# A helical minibinder against a cold-shock protein

The starting design is a 77-residue, three-helix minibinder that lays its first helix across the β-strands of a cold-shock protein from Lamprocystis.

Target sequence: MLTGTVKIWNADRGVGFIARDDGGHDVSVRFNALMTNGFKALTTGQRVRFLVERGERCPRADRVEPLM

Starting binder: MSEMAEEIAELIIEILQAERNRDPEFMRMALRRLREKAKNDPKELRSLFEEMKRKEGLGGEYRIAVREIEEVIEELE

A model of the two together, with the target as the first chain:
């Protein structure tokens, strides 16, 4: 899994993107990629871990979890 | 149905992301798609974009993306 920081999260529309710690291109994230127990929200600046997978137009984050 | 609204929000995010990634071809393609998706309801695009500007503080690091999105809105309005 990779790690990174949420740069933008729009909670009303459930979309945002993550800056990767490894210096790769930012990846998009959608609400349905979140793996939070009973809580499905991100905040700007939040540290996360995630997988990168192929999306329709660009890479997407999947299995997104907060870092402790 | 808010599937169009979700697509518009995702495209705005992709355009912002394209500026950070320094990917002008991706930005141009995303702007074209934004124009097509919002052509019948530019008010939804403006409403979402204005909210994102307030909440996220889209400052100078997104200056190009913000300008391009504003031009699309003005074109469709």
């Amino acid at each position: 899994m990779l790690t990174g920081t949420v740069k933008i999260w729009n909670a009303d529309r459930g979309v945002g993107f993550i800056a990767r710690d490894d210096g790769g291109h930012d990846v998009s994230v959608r609400f349905n990629a979140l793996m939070t127990n009973g809580f499905k929200a991100l905040t700007t600046g939040q540290r996360v871990r995630f997988l990168v997978e192929r999306g329709e137009r660009c890479p997407r984050a999947d299995r997104v979890e907060p870092l402790m | 149905m808010s599937e169009m609204a979700e697509e518009i929000a995702e495209l705005i995010i992709e355009i912002l992301q394209a500026e950070r990634n320094r990917d002008p071809e991706f930005m141009r393609m995303a702007l074209r798609r934004l124009r097509e998706k919002a052509k019948n309801d530019p008010k939804e695009l403006r409403s979402l974009f204005e909210e994102m500007k307030r909440k996220e503080g889209l400052g100078g690091e997104y200056r190009i993306a913000v300008r391009e999105i504003e031009e699309v809105i003005e074109e469709l309005e």

All structures and outcomes here are computed predictions, not measurements.

On binder helix 1, Ile13 rests against the target's Ile8, Val15, Gly16 and Phe17. Binder Gln17 and Asn21 hydrogen-bond to the backbone of target Asp26, whose side chain pairs with binder Arg20. Target Arg57 forms salt bridges with binder Glu10 and Glu14, but also lies near the like-charged Arg33 of helix 2. From helix 3, Glu56 reaches target Ile8 and Thr44.

Each variant is compared with the baseline, the best design so far. Residues belong to the binder unless assigned to the target.

## 1. Glu10Asp + Glu56Leu + Leu58Ile

This variant is predicted to bind more weakly than the start. Asp10 shortens a side chain that pairs with target Arg57, and Leu56 cannot hydrogen-bond to target Thr44. Either could matter, but the variant has no reliable placement to check.

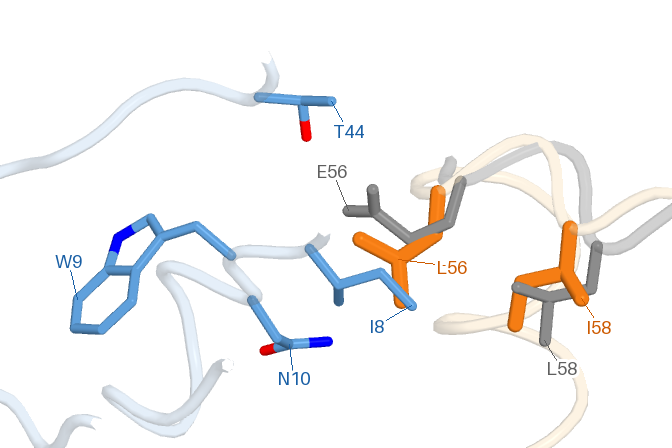
Glu56Leu + Leu58Ile overlaid on the earlier pose near target Ile8 and Thr44, with old side chains gray, new ones orange and target residues blue. Dashes in these pictures mark polar contacts in a single prediction; the description keeps to bonds found in a majority of the models.

## 2. Ala5Tyr + Glu14Leu + Asn21His

These substitutions are expected to reduce affinity. They remove Glu14's salt bridge to target Arg57 and replace the asparagine bonded to target Asp26's backbone. Lost polar pairing is a plausible cause, though the new binding geometry is uncertain.

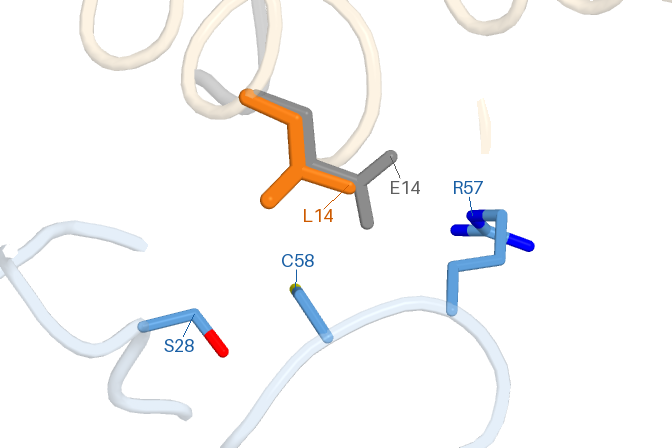
Glu14Leu overlaid on the earlier pose, beside target Ser28, Arg57 and Cys58.

## 3. Glu56Tyr + Gly57Lys

The pair is predicted to improve binding. Tyr56 keeps the contact with target Ile8 and trades the hydrogen bond to target Thr44 for one to the backbone of target Trp9. An aromatic ring plausibly suits that isoleucine better than a carboxylate does. Lys57, in a loop, makes no consistent contact, so tyrosine is the likelier contributor, although it is not tested alone. Both enter the baseline.

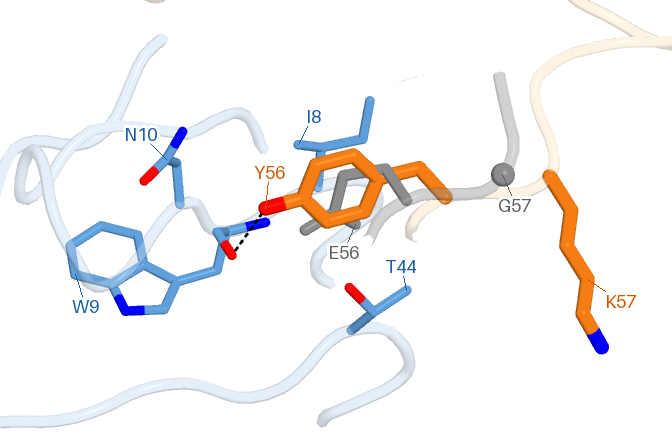
Glu56Tyr + Gly57Lys with target Ile8, Trp9, Asn10 and Thr44.

## 4. Glu44Leu

Glu44Leu ranks lower than the new baseline. Neither side chain at this helix 3 position steadily touches the target. Glu51 now sits near the like-charged target Asp12, but the contacts offer no clear explanation.

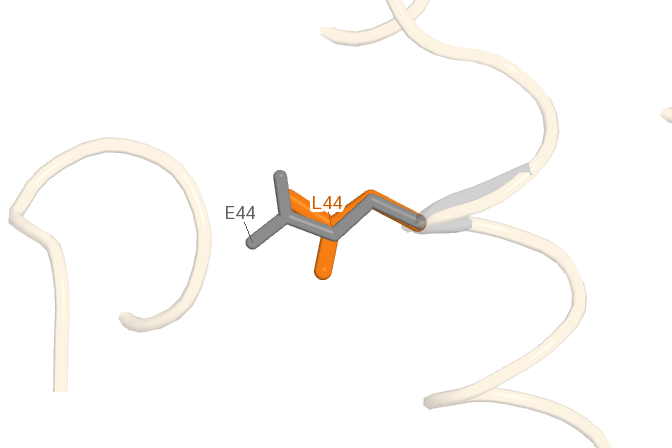
Glu44Leu, with the old binder overlaid on the new pose and no target residue near enough to draw.

## 5. Gln17Tyr + Phe26Asp + Arg33Glu

Together these are expected to hurt greatly, and the binder no longer docks convincingly. Tyr17 replaces a backbone-bonding glutamine with a bulky ring, while Asp26 removes the aromatic surface that met target Arg57. Any benefit from reversing the charge at position 33 appears to be outweighed.

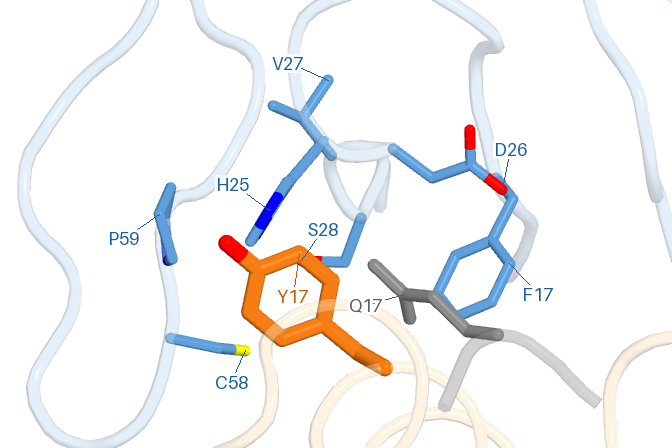
Gln17Tyr among target Phe17, Asp26, Val27 and Ser28.

## 6. Glu6Tyr + Glu61Leu

Much weaker binding is predicted for this pair. In the baseline, Glu6 lies against target Arg13, and Glu61 forms a salt bridge from its loop to target Lys7. Removing acids beside these basic residues may explain why no dependable complex emerges.

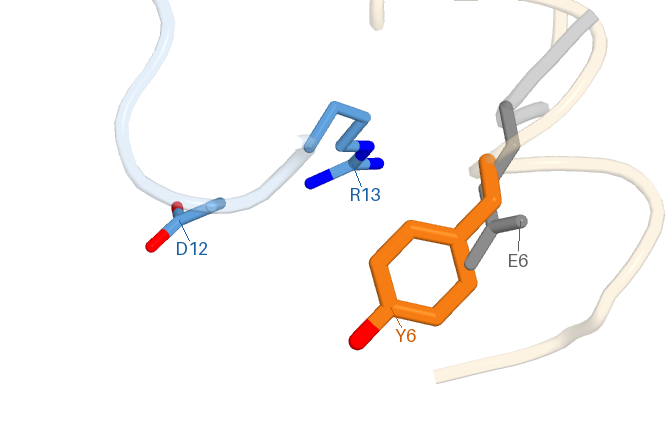
Glu6Tyr beside target Asp12 and Arg13.

## 7. Gln17Ile + Arg33Asp + Tyr62Val

This combination is expected to enhance affinity. Asp33 turns a like-charge encounter with target Arg57 into a salt bridge. Ile17 gives up a hydrogen bond but touches target Asp26 and Ser28 as well as Phe17, while Val62 loses the tyrosine's contact with target Phe17. Better charge matching and packing may both contribute. All three substitutions are carried forward.

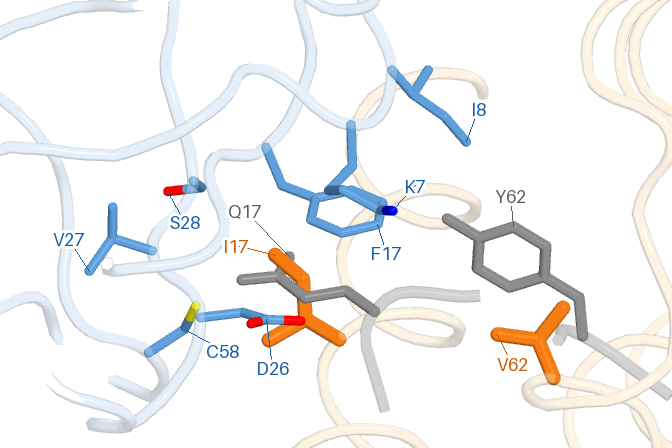
Gln17Ile + Tyr62Val with target Ile8, Phe17, Asp26 and Ser28.

## 8. Arg20Lys + Asp33Glu

The variant ranks far lower, and its placement is unresolved. Both charges are preserved, so shape may matter: lysine lacks the flat guanidinium of Arg20, which contacts target Phe17 and Asp26, and glutamate lengthens the partner of target Arg57.

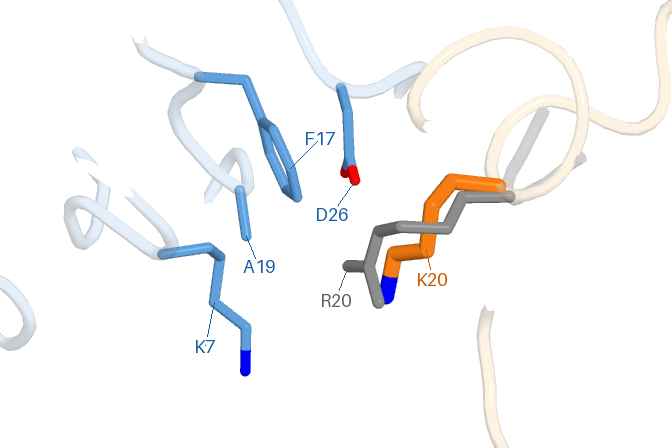
Arg20Lys near target Lys7, Phe17, Ala19 and Asp26.

## 9. Leu48Arg

Leu48Arg is predicted to impair binding severely. The helix 3 leucine only grazes target Asn10 and Arg13, whereas arginine puts a positive charge beside that same Arg13. Repulsion is the likely cause, suggesting that even a marginal position must suit the local charge.

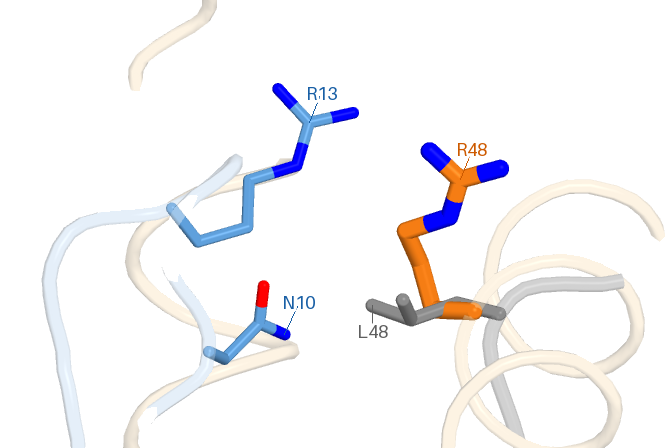
Leu48Arg beside target Asn10 and Arg13.

## 10. Arg20Ala + Asp33Glu

These changes are expected to reduce affinity sharply, and they yield no trustworthy pose. Alanine can neither cover target Phe17 as arginine does nor form a salt bridge with target Asp26. However, Asp33Glu is shared with variant 8 and could contribute to both losses.

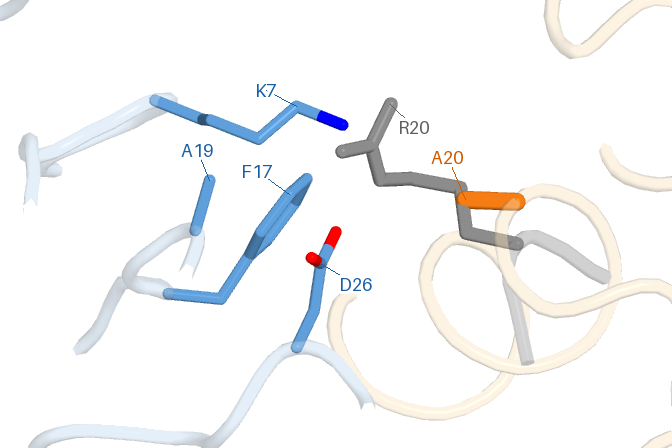
Arg20Ala near target Lys7, Phe17, Ala19 and Asp26.

## 11. Met1Tyr + Leu16Arg

This variant is predicted to bind far more weakly. In the baseline, Met1 touches target Asp12 and Arg13, and Leu16 leans on target Phe17. A charge at that hydrophobic contact is probably costly, but the new complex is too uncertain to confirm it.

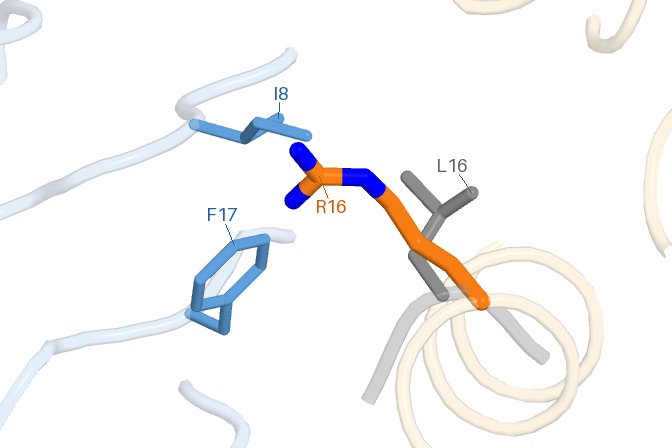
Leu16Arg beside target Ile8 and Phe17.

## 12. Ile13Asn + Asn21Tyr + Tyr56Phe

The trio is expected to hurt substantially, leaving no clear binding mode. Asn13 puts a polar amide where isoleucine met the target's hydrophobic patch. The other substitutions replace side chains that hydrogen-bond to the target backbone at Asp26 and Trp9, so several losses may add up.

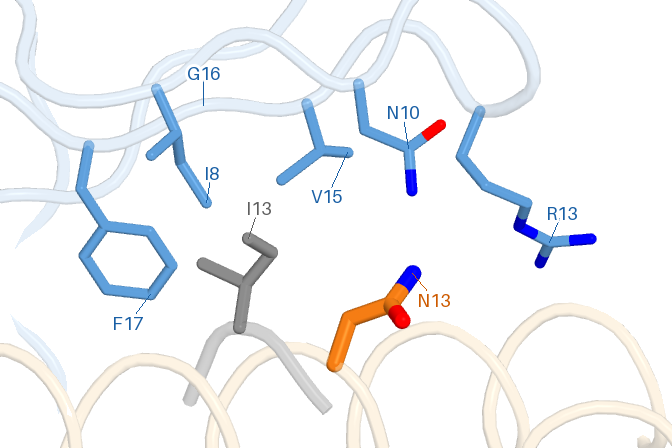
Ile13Asn with target Ile8, Val15, Gly16 and Phe17.

## 13. Ile17Leu + Arg20Glu + Tyr56Phe

This set ranks far lower than the baseline and cannot be placed with confidence. Leu17 stays hydrophobic and Phe56 stays aromatic, but Glu20 reverses the charge facing target Asp26. That reversal is the leading suspect, though it is not isolated.

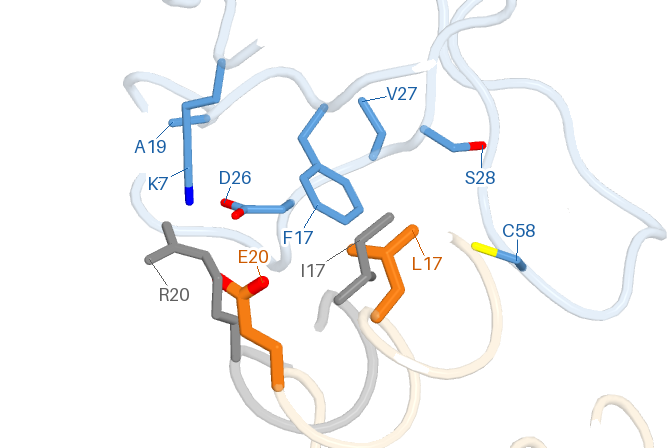
Ile17Leu + Arg20Glu with target Lys7, Phe17, Asp26 and Ser28.

## 14. Glu6Arg + Glu51Ile + Lys55Glu

These substitutions are predicted to impair binding. Arg6 brushes target Arg13 and Val15, and Ile13 loses its contact with that valine. Ile51 removes a like charge near target Asp12, and Glu44 gains a salt bridge to target Arg13, but these apparent gains do not seem to compensate.

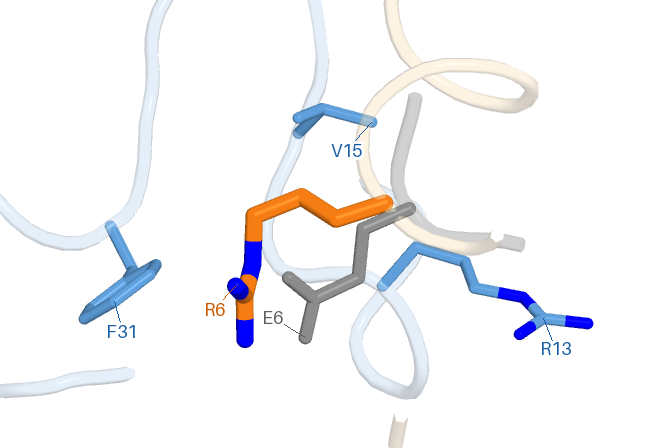
Glu6Arg near target Arg13, Val15 and Phe31.

## 15. Leu16Phe + Leu58Phe

Reduced affinity is expected here. Phe16 reaches target Ile8 as well as Phe17, Phe58 settles against that same Ile8, and Lys55 pairs with target Asp12. The added contacts do not explain the loss, although the larger rings may crowd the site.

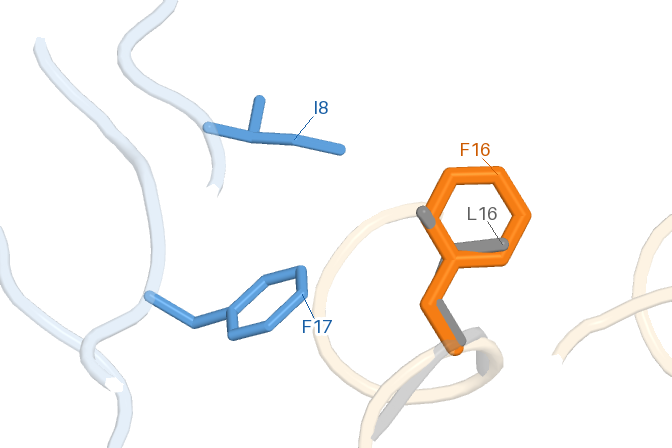
Leu16Phe beside target Ile8 and Phe17.

## 16. Ala9Gly + Glu14Met + Glu51Leu

The prediction is for much weaker binding, with no settled arrangement of the partners. Gly9 removes the methyl group touching target Arg13 and may loosen helix 1. Met14 also takes away an acid near target Arg57, although that contact is faint in the baseline.

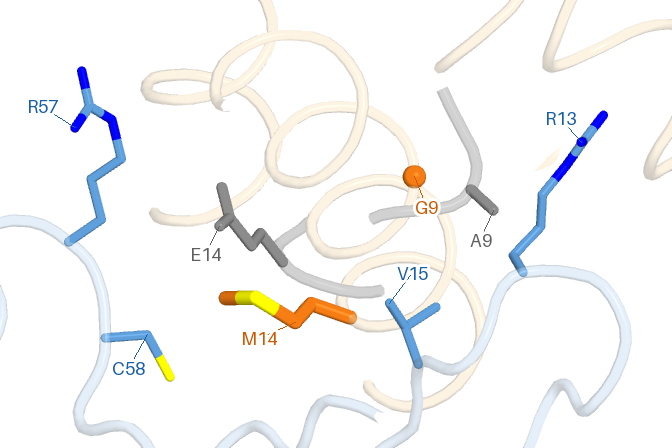
Glu14Met + Ala9Gly with target Arg13, Val15, Arg57 and Cys58.

## 17. Ala9Val + Ile17Val + Tyr56Phe

Predicted binding is essentially unchanged, and the baseline stays. Val9 adds contacts with target Asn10 and Val15, while Val17 no longer reaches target Ser28. Phe56 loses the hydrogen bond but lies against target Ile8, Trp9 and Asn10. Gains and losses may cancel, and the tyrosine hydroxyl appears dispensable in this combination.

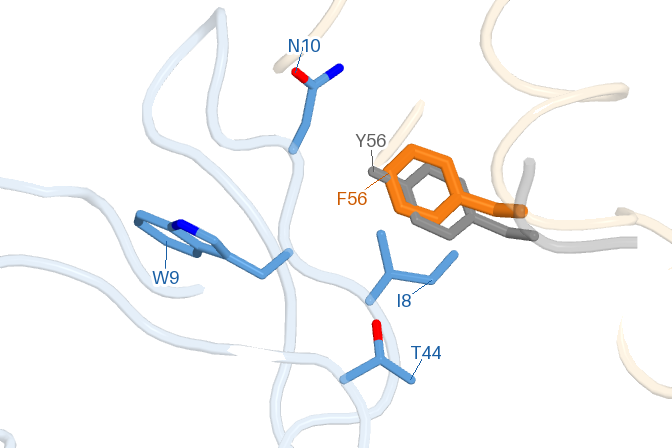
Tyr56Phe with target Ile8, Trp9, Asn10 and Thr44.

## 18. Ile17Met

Ile17Met is predicted to bind far more tightly and becomes the baseline. Methionine keeps the contacts with target Phe17, Asp26 and Ser28 and adds target Val27. Its long, unbranched chain probably follows this strand surface better than isoleucine can. Elsewhere, Arg20 and Glu61 regain their contacts with target Lys7, while Tyr56 loses touch with target Asn10.

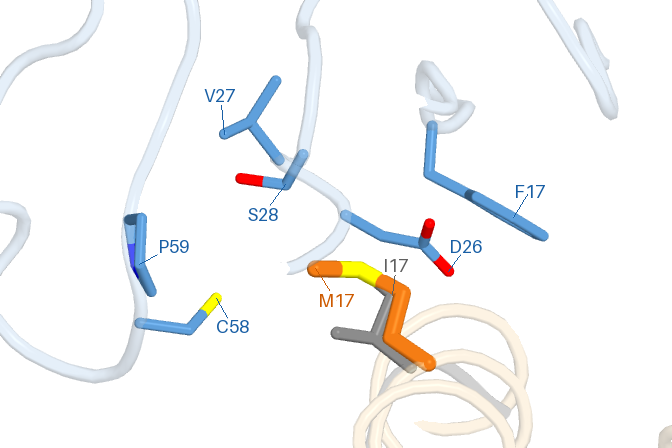
Ile17Met among target Phe17, Asp26, Val27 and Ser28.

## What this target wants from a binder

The best design overall: MSEMAEEIAELIIEILMAERNRDPEFMRMALRDLREKAKNDPKELRSLFEEMKRKYKLGGEVRIAVREIEEVIEELE

It carries Gln17Met + Arg33Asp + Glu56Tyr + Gly57Lys + Tyr62Val, ranks far higher than the start, and has a confidently predicted interface.

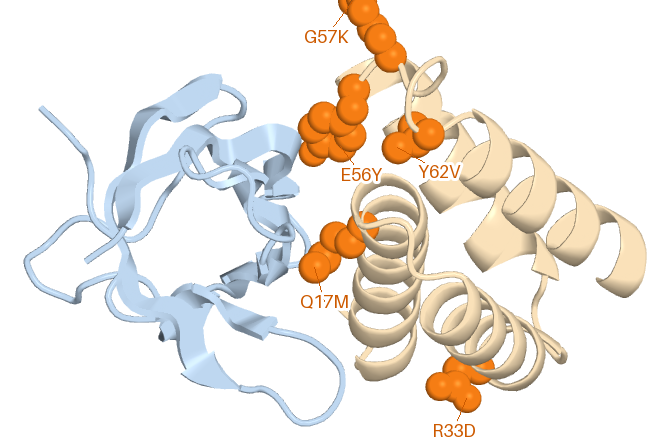
The final complex, with the target pale blue, the binder pale orange and side chains that differ from the start as orange spheres.

The predictions favor an aliphatic face on helix 1, with Ile13, Leu16 and Met17 gathered around target Phe17. Methionine at 17 has the clearest support, because its gain comes from a single substitution. Beside this patch, they favor an aromatic residue at 56 against target Ile8 and Trp9.

Around the rim, the favored design places Arg20 and Asn21 at target Asp26 and matches the target's basic residues with acids: Glu14 and Asp33 for target Arg57, Glu10 for target Arg30, and Glu61 for target Lys7. These preferences are less certain, since they come from combined substitutions.

The predictions argue against arginine at 48, next to target Arg13, and less explicably against leucine at 44. They also disfavor combinations that make position 13 or 16 polar, enlarge both 16 and 58, put glycine at 9, or replace Arg20. Shape and local charge appear to be better guides than added contact alone.